# Minibinder mutants against the Bdellovibrio host attachment protein

The target was the host attachment protein from Bdellovibrio.

Target sequence: MKTWIVVVNRVEAKVFESDGRGHKGDVKFIEKLENPRGRLKSQDINADKPGFSPGVAGHGGTKEKAQSPTDRVSQMFAKRVSDYLEEARHANSFDEVVLIAAPQFLGRMRSMFSGPLKEVVSMEIPKDLGPAVTGPDLRDRLWPAPEVRHEL

Starting binder: SIPLYLKDFREQRNNSRIRFFMLAEQHPLADETKANFEKLMDEMKEAGKKVTPEKAEEQKRYYHRKWNAFADKVYEEIARLEKEREAKAQ

Folding the sequences together gives this model.
């Protein structure tokens, strides 16, 4: 069984691969997707606010005070991550995927996922782990010795 | 002896509970959401009493899909709660 682990926030997604041996296995870094626009504030994203018109349906009908530009950047990045994972699923690059992100970002990603992609999500950790996390750290968090969670 | 497929169903239910409680700890989810969670957990418990070795894998996949459908609603609620929180902070 090949498991991908995606640690994602609004500025980057790091993808790791487990060889399916749990605590005794190896977790290696395989890919990083970057979203440098995720660091920008609303003003920096929309230099010309009067001429910028995102989709109106969600904004015109709500009473929320908008942070639409930062939400759009995050939503676009979530879509890029979703498309990447969908392509990898079709290529049989993994049998299951673990998602690690703050709850709001997890929700964005799941809203973009196809049904088949959601079905291969084996675990979600609703925490914003920093981008400095390593494969060994993830292995120890997901498959600690000797209480193996995947006894199946 | 306790069949392995029953242990698998117990673990599946427990993992769903852990995931939900982590979300509920971070967000004030509505009473209806919590009730729907408990309803799903009760359904899984009752299904575990009736599962056969022949249907165990099929039933495991079925409840994984039900969890995903429920979880999508929880994440939608969390998104709404975050928007409300952001609006108050401004």
């Amino acid at each position: 069984m090949k498991t991908w682990i995606v640690v994602v926030n609004r500025v980057e997604a790091k993808v790791f691969e487990s060889d399916g041996r749990g605590h005794k296995g190896d977790v290696k870094f395989i890919e990083k997707l970057e979203n440098p626009r995720g660091r920008l504030k609303s003003q920096d994203i929309n230099a010309d606010k009067p001429g910028f018109s995102p989709g109106v349906a969600g904004h015109g009908g709500t009473k929320e005070k908008a942070q639409s530009p930062t939400d759009r950047v995050s939503q676009m990045f979530a879509k890029r991550v979703s498309d990447y994972l969908e392509e990898a699923r079709h290529a049989n690059s993994f049998d299951e995927v673990v998602l690690i992100a703050a709850p709001q970002f997890l929700g964005r990603m799941r809203s973009m996922f196809s049904g088949p992609l959601k079905e291969v999500v084996s675990m979600e950790i609703p925490k914003d782990l920093g981008p400095a996390v390593t494969g060994p750290d993830l292995r120890d968090r997901l498959w600690p010795a000797p209480e193996v969670r995947h006894e199946l | 002896s306790i069949p392995l497929y029953l242990k698998d169903f117990r673990e599946q239910r427990n993992n769903s509970r852990i995931r939900f409680f982590m979300l509920a700890e971070q967000h004030p989810l509505a009473d209806e959401t919590k009730a729907n969670f408990e309803k799903l957990m009760d359904e899984m418990k009752e299904a575990g009493k009736k599962v056969t070795p022949e249907k165990a894998e099929e039933q495991k996949r079925y409840y994984h899909r039900k969890w995903n459908a429920f979880a999508d609603k929880v994440y939608e609620e969390i998104a709404r709660l975050e928007k409300e929180r952001e609006a108050k902070a401004q």

All structures and effects on binding described here were computed predictions, presumably reasonable guesses but not measurements.

## Helix 3 opposite target Gln104 and Glu119

The first mutant had aspartate in place of binder Glu82, a helix 3 residue that rested against target Gln104. In silico it ran about level with the starting design, which remained the incumbent. The shorter side chain only grazed Gln104, suggesting that close packing there mattered little.

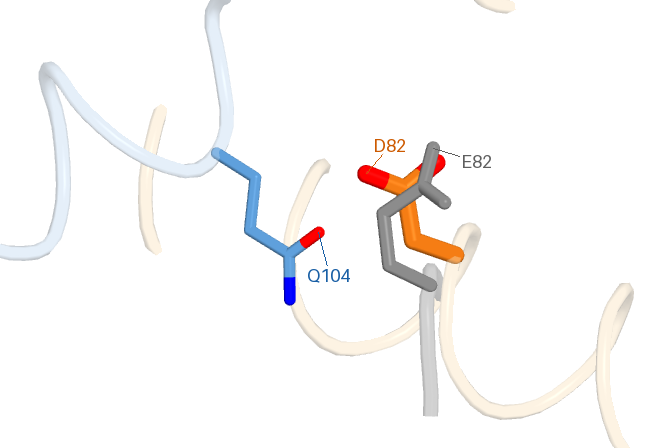
Aspartate in place of Glu82 near target Gln104, with the old side chain gray, the new one orange and target residues blue. Here and below, any dashes link polar atoms that lie close in one sampled model; the description keeps to bonds found in a majority of the models.

Next came proline in place of Arg65 and arginine in place of Glu82, where the original residues had touched target Glu119 and Gln104, respectively. This mutant underperformed the incumbent in silico. No reliable bound pose emerged. Proline lacks the backbone NH needed for helical hydrogen bonding and may have distorted helix 3, but either replacement could have been responsible.

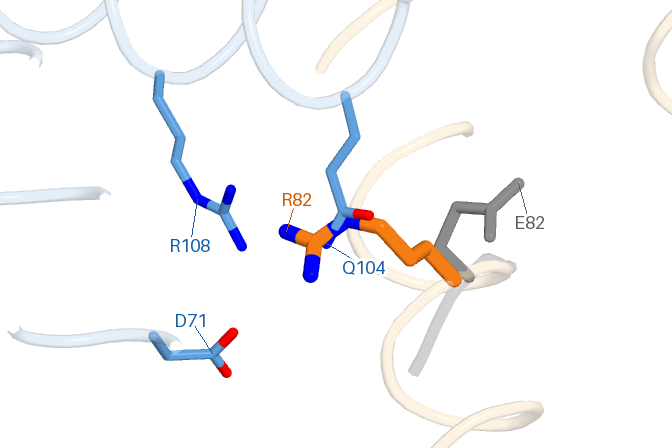
Arginine in place of Glu82, overlaid on the earlier pose with target Asp71, Gln104 and Arg108.

## The start of helix 1, and binder Tyr75

Tryptophan in place of Asp8 changed a helix 1 position that had no persistent contact with the target. The mutant underperformed in silico, and its placement on the target became uncertain. The contacts did not explain why.

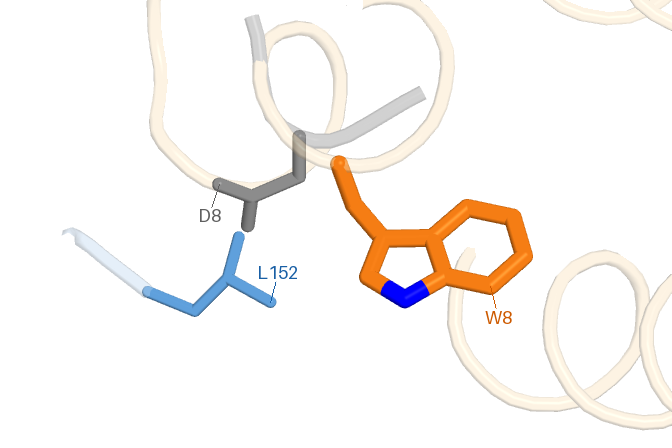
Tryptophan in place of Asp8, overlaid on the earlier pose with target Leu152.

Another mutant combined tyrosine in place of Asp8 with leucine in place of Tyr75. While Asp8 had no regular partner, Tyr75 on helix 3 lay against target Pro103, Leu106, Gly107 and Arg110 and hydrogen-bonded to Glu124. In silico, the pair underperformed the incumbent, yielding no trustworthy pose. Leucine offers neither a broad ring nor a hydroxyl, a plausible cost, although the aromatic residue at position 8 may also have hurt.

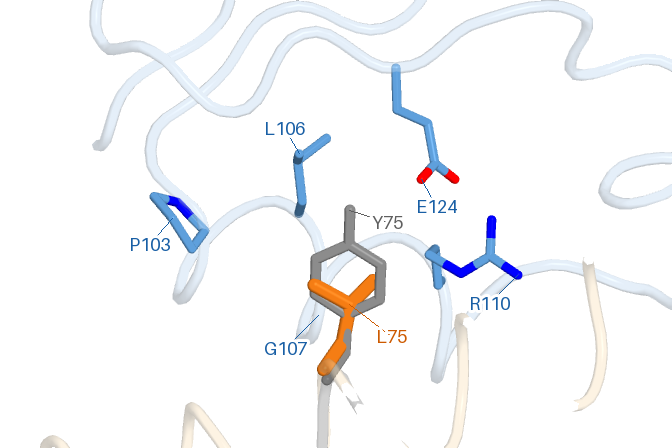
Leucine in place of Tyr75, overlaid on the earlier pose with target Pro103, Leu106, Gly107, Arg110 and Glu124.

Glutamine in place of Lys7 removed a helix 1 charge that had no lasting contact with the target. The computed result was roughly a tie, and the starting design stayed. Gln7 did not engage the target either, which probably explained the indifference.

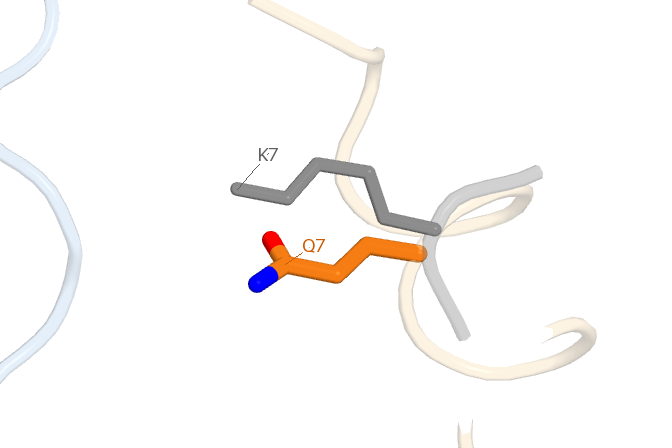
Glutamine in place of Lys7, with the old binder overlaid on the new pose.

## Along helix 3 and the preceding loop

Lysine went in place of His64, a helix 3 residue that had leaned on target Glu119 and hydrogen-bonded to the backbone of Glu119 and Val121. This mutant far outperformed the starting design in silico and became the incumbent. Lys64 only brushed Glu119, while binder Arg19 gained a salt bridge to target Glu124 and drew near the like charge of target Arg110. Perhaps the rigid histidine ring, despite its hydrogen bonds, had kept the binder from settling well.

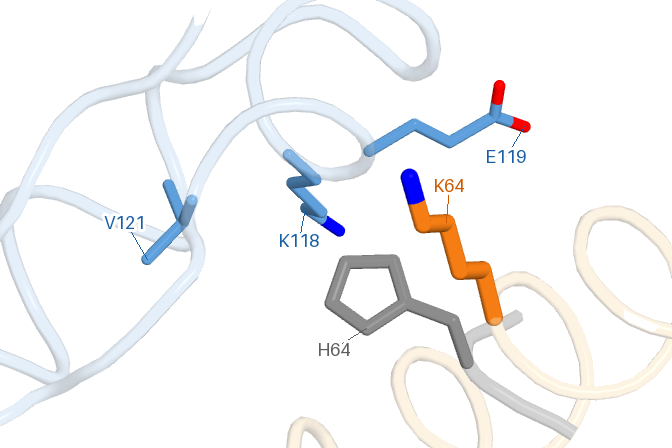
Lysine in place of His64, with target Lys118, Glu119 and Val121.

With Lys64 carried forward, alanine was tried in place of Lys83, which had made only glancing contact with target Asp71. The replacement underperformed in silico. Ala83 had no consistent target partner, so a weak electrostatic attraction may have been lost, though the evidence was thin.

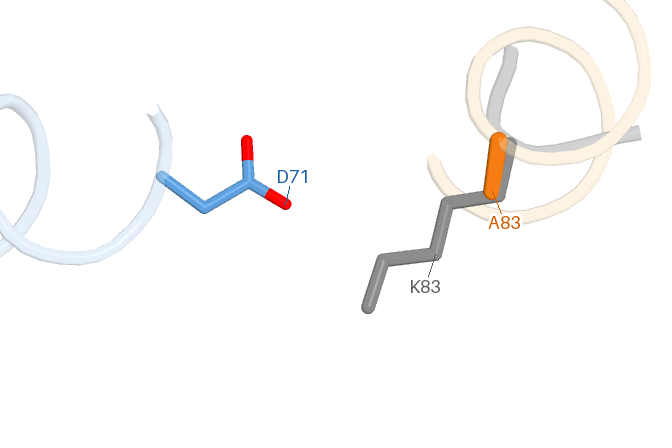
Alanine in place of Lys83, with target Asp71.

Leucine in place of Val51 came together with valine in place of Ile78. Val51 sat in a loop without sustained target contact, and Ile78 on helix 3 just reached target Pro103. The double mutant outperformed the incumbent in silico, and both replacements were kept. Neither position changed its contacts appreciably. Elsewhere, binder Arg19 met target Ser122, binder Glu82 hydrogen-bonded to target Gln104, and binder Leu23 lost its packing against Pro103. A small shift in seating seemed likely, but neither replacement could be credited alone.

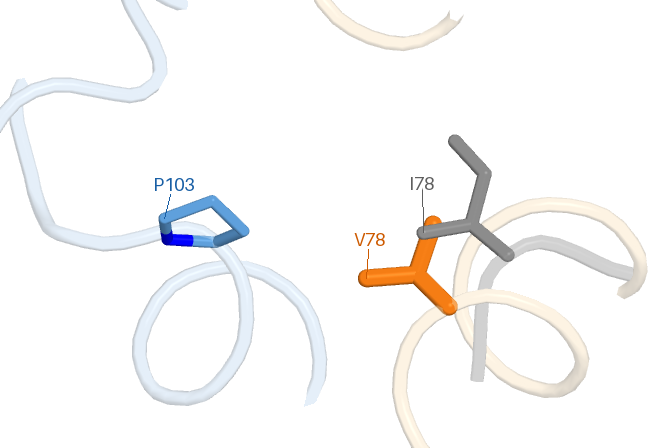
Valine in place of Ile78, with target Pro103.

## The target strand and the residues leading into it

Threonine went in place of Arg19 on helix 1. The arginine had lain against target Ser122 and Met123 and formed a salt bridge with Glu124, while sitting close to target Arg110. In silico this mutant outperformed the incumbent and succeeded it. Thr19 nestled against Glu124 and hydrogen-bonded to its backbone. Binder Met22 and Leu23 regained contact with target Lys127 and Pro103, respectively, and binder Lys64 hydrogen-bonded to the backbone of target Val121. A short polar side chain probably fitted the strand more snugly and relieved repulsion from Arg110.

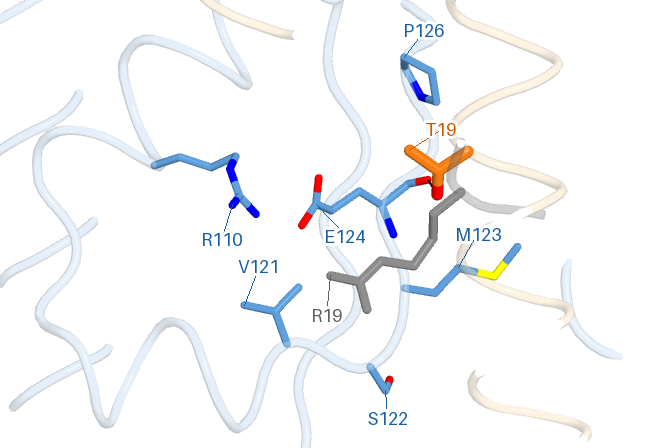
Threonine in place of Arg19, with target Arg110, Ser122, Met123 and Glu124.

On that background, threonine was put in place of Lys64, which had contacted target Glu119 and bonded to the Val121 backbone. The two designs performed about equally in silico, so lysine stayed. Thr64 kept the Glu119 contact without the hydrogen bond, implying that the bond was dispensable.

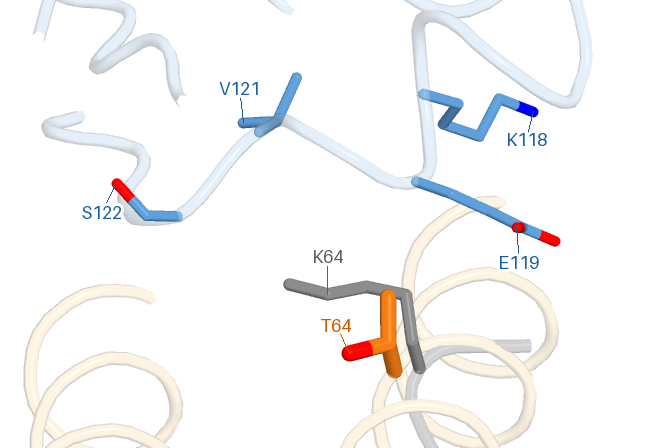
Threonine in place of Lys64, with target Lys118, Glu119, Val121 and Ser122.

Histidine in place of Ile18 altered a helix 1 residue that sat against target Met123. The predicted standing scarcely changed, and Ile18 was retained. His18 only skimmed the methionine, so this hydrophobic contact appeared to be a minor one.

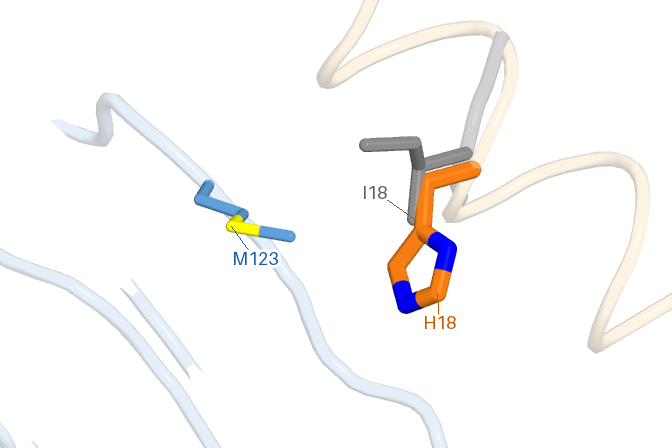
Histidine in place of Ile18, with target Met123.

## The charged patch at target Arg110, Lys118 and Glu119

One mutant paired glutamate in place of Arg65 with aspartate in place of Asn68. Arg65 had formed a salt bridge with target Glu119, while Asn68 had touched target Lys118 and hydrogen-bonded to target Arg110 through both side chain and backbone. The pair roughly matched the incumbent in silico and was not carried forward.

Glu65 lost touch with the target. Asp68 kept the backbone bond and made a salt bridge with Arg110, but lay near the like charge of target Glu124. Binder Lys64 also gained a hydrogen bond to the Lys118 backbone. Gains and losses may have cancelled.

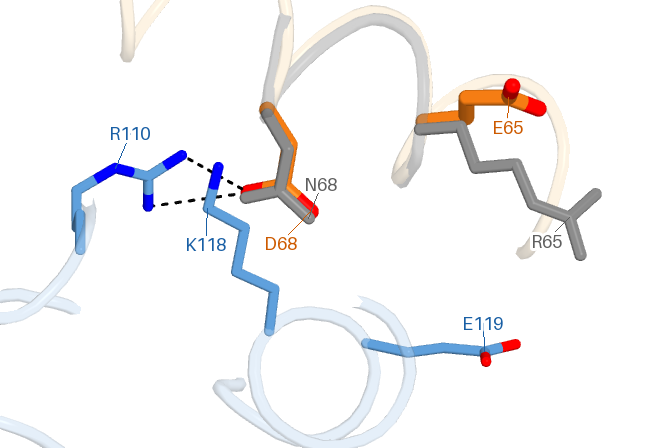
Aspartate in place of Asn68 and glutamate in place of Arg65, with target Arg110, Lys118 and Glu119.

Glutamate was then tried in place of Asn68, the partner of target Arg110 and Lys118. It underperformed the incumbent by a wide margin in silico, with no dependable pose. Since aspartate had been tolerated, albeit alongside another replacement, glutamate's extra length seemed a likelier cause than charge alone.

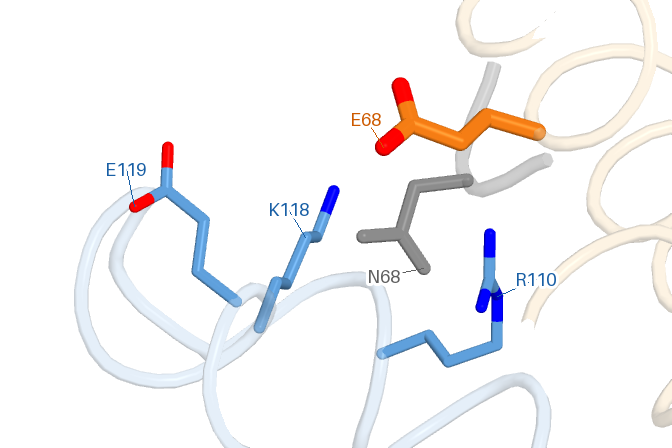
Glutamate in place of Asn68, with target Arg110, Lys118 and Glu119.

Methionine in place of Lys64 removed the charge from the side chain that met target Glu119 and the Val121 backbone. In silico there was little to separate the designs, and the incumbent stood. Met64 still lay against Glu119 but made no bond to Val121. With lysine, threonine and methionine all comparable, the earlier gain probably owed more to removing histidine than to adding a positive charge.

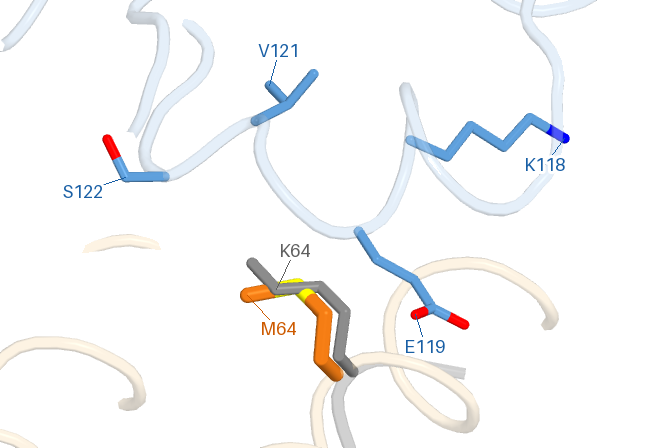
Methionine in place of Lys64, with target Lys118, Glu119, Val121 and Ser122.

## Target Pro126 and the helix around Gly107

Valine in place of Gln26 was combined with aspartate in place of Tyr75. Gln26 on helix 1 had hydrogen-bonded to the backbone of target Pro126, and Tyr75 had covered target Leu106, Gly107 and Arg110 while bonding to Glu124. This mutant greatly underperformed in silico and could not be placed with confidence. Valine's side chain cannot hydrogen-bond, and aspartate would exchange a ring for a negative charge near Glu124, so either or both could have done the damage.

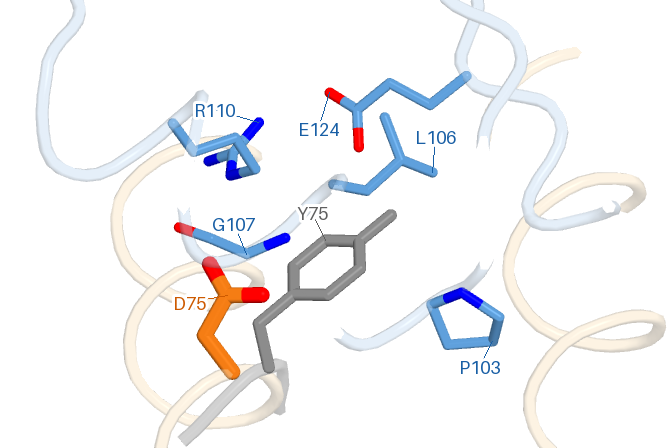
Aspartate in place of Tyr75, overlaid on the earlier pose with target Pro103, Leu106, Gly107, Arg110 and Glu124.

## The interface as a whole

The best design carried threonine in place of Arg19, leucine in place of Val51, lysine in place of His64 and valine in place of Ile78. It far outperformed the start in silico, and its interface was predicted with confidence.

Final binder: SIPLYLKDFREQRNNSRITFFMLAEQHPLADETKANFEKLMDEMKEAGKKLTPEKAEEQKRYYKRKWNAFADKVYEEVARLEKEREAKAQ

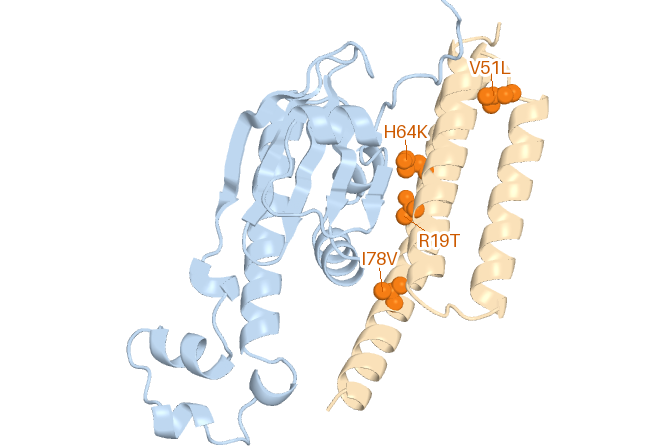
The final complex, with the target pale blue, the binder pale orange and side chains that differ from the start as orange spheres.

The predictions favored a binder whose helix 1 followed the target strand, with neutral polar side chains reaching for backbone. Binder Asn15, Thr19 and Gln26 bonded to target Ser122, Glu124 and Pro126, respectively, and compact threonine was preferred to arginine at 19. Hydrophobic Met22 and Leu23 on the binder covered the surface around target Pro126, though neither was varied.

On helix 3, the favored arrangement centred on target Arg110. Binder Tyr75 supplied an aromatic ring and a bond to target Glu124, Asn68 a short hydrogen-bonding group, and the unvaried Asp72 salt bridges to target Arg110 and Lys118. Position 64 accepted lysine, threonine or methionine, and positions 7, 18 and 82 each tolerated a replacement.

The predictions argued against histidine at 64, glutamate at 68, tryptophan at 8 and alanine at 83. Proline at 65, arginine at 82 and the loss of Gln26 or Tyr75 also looked best avoided, although each was tested only in a double mutant.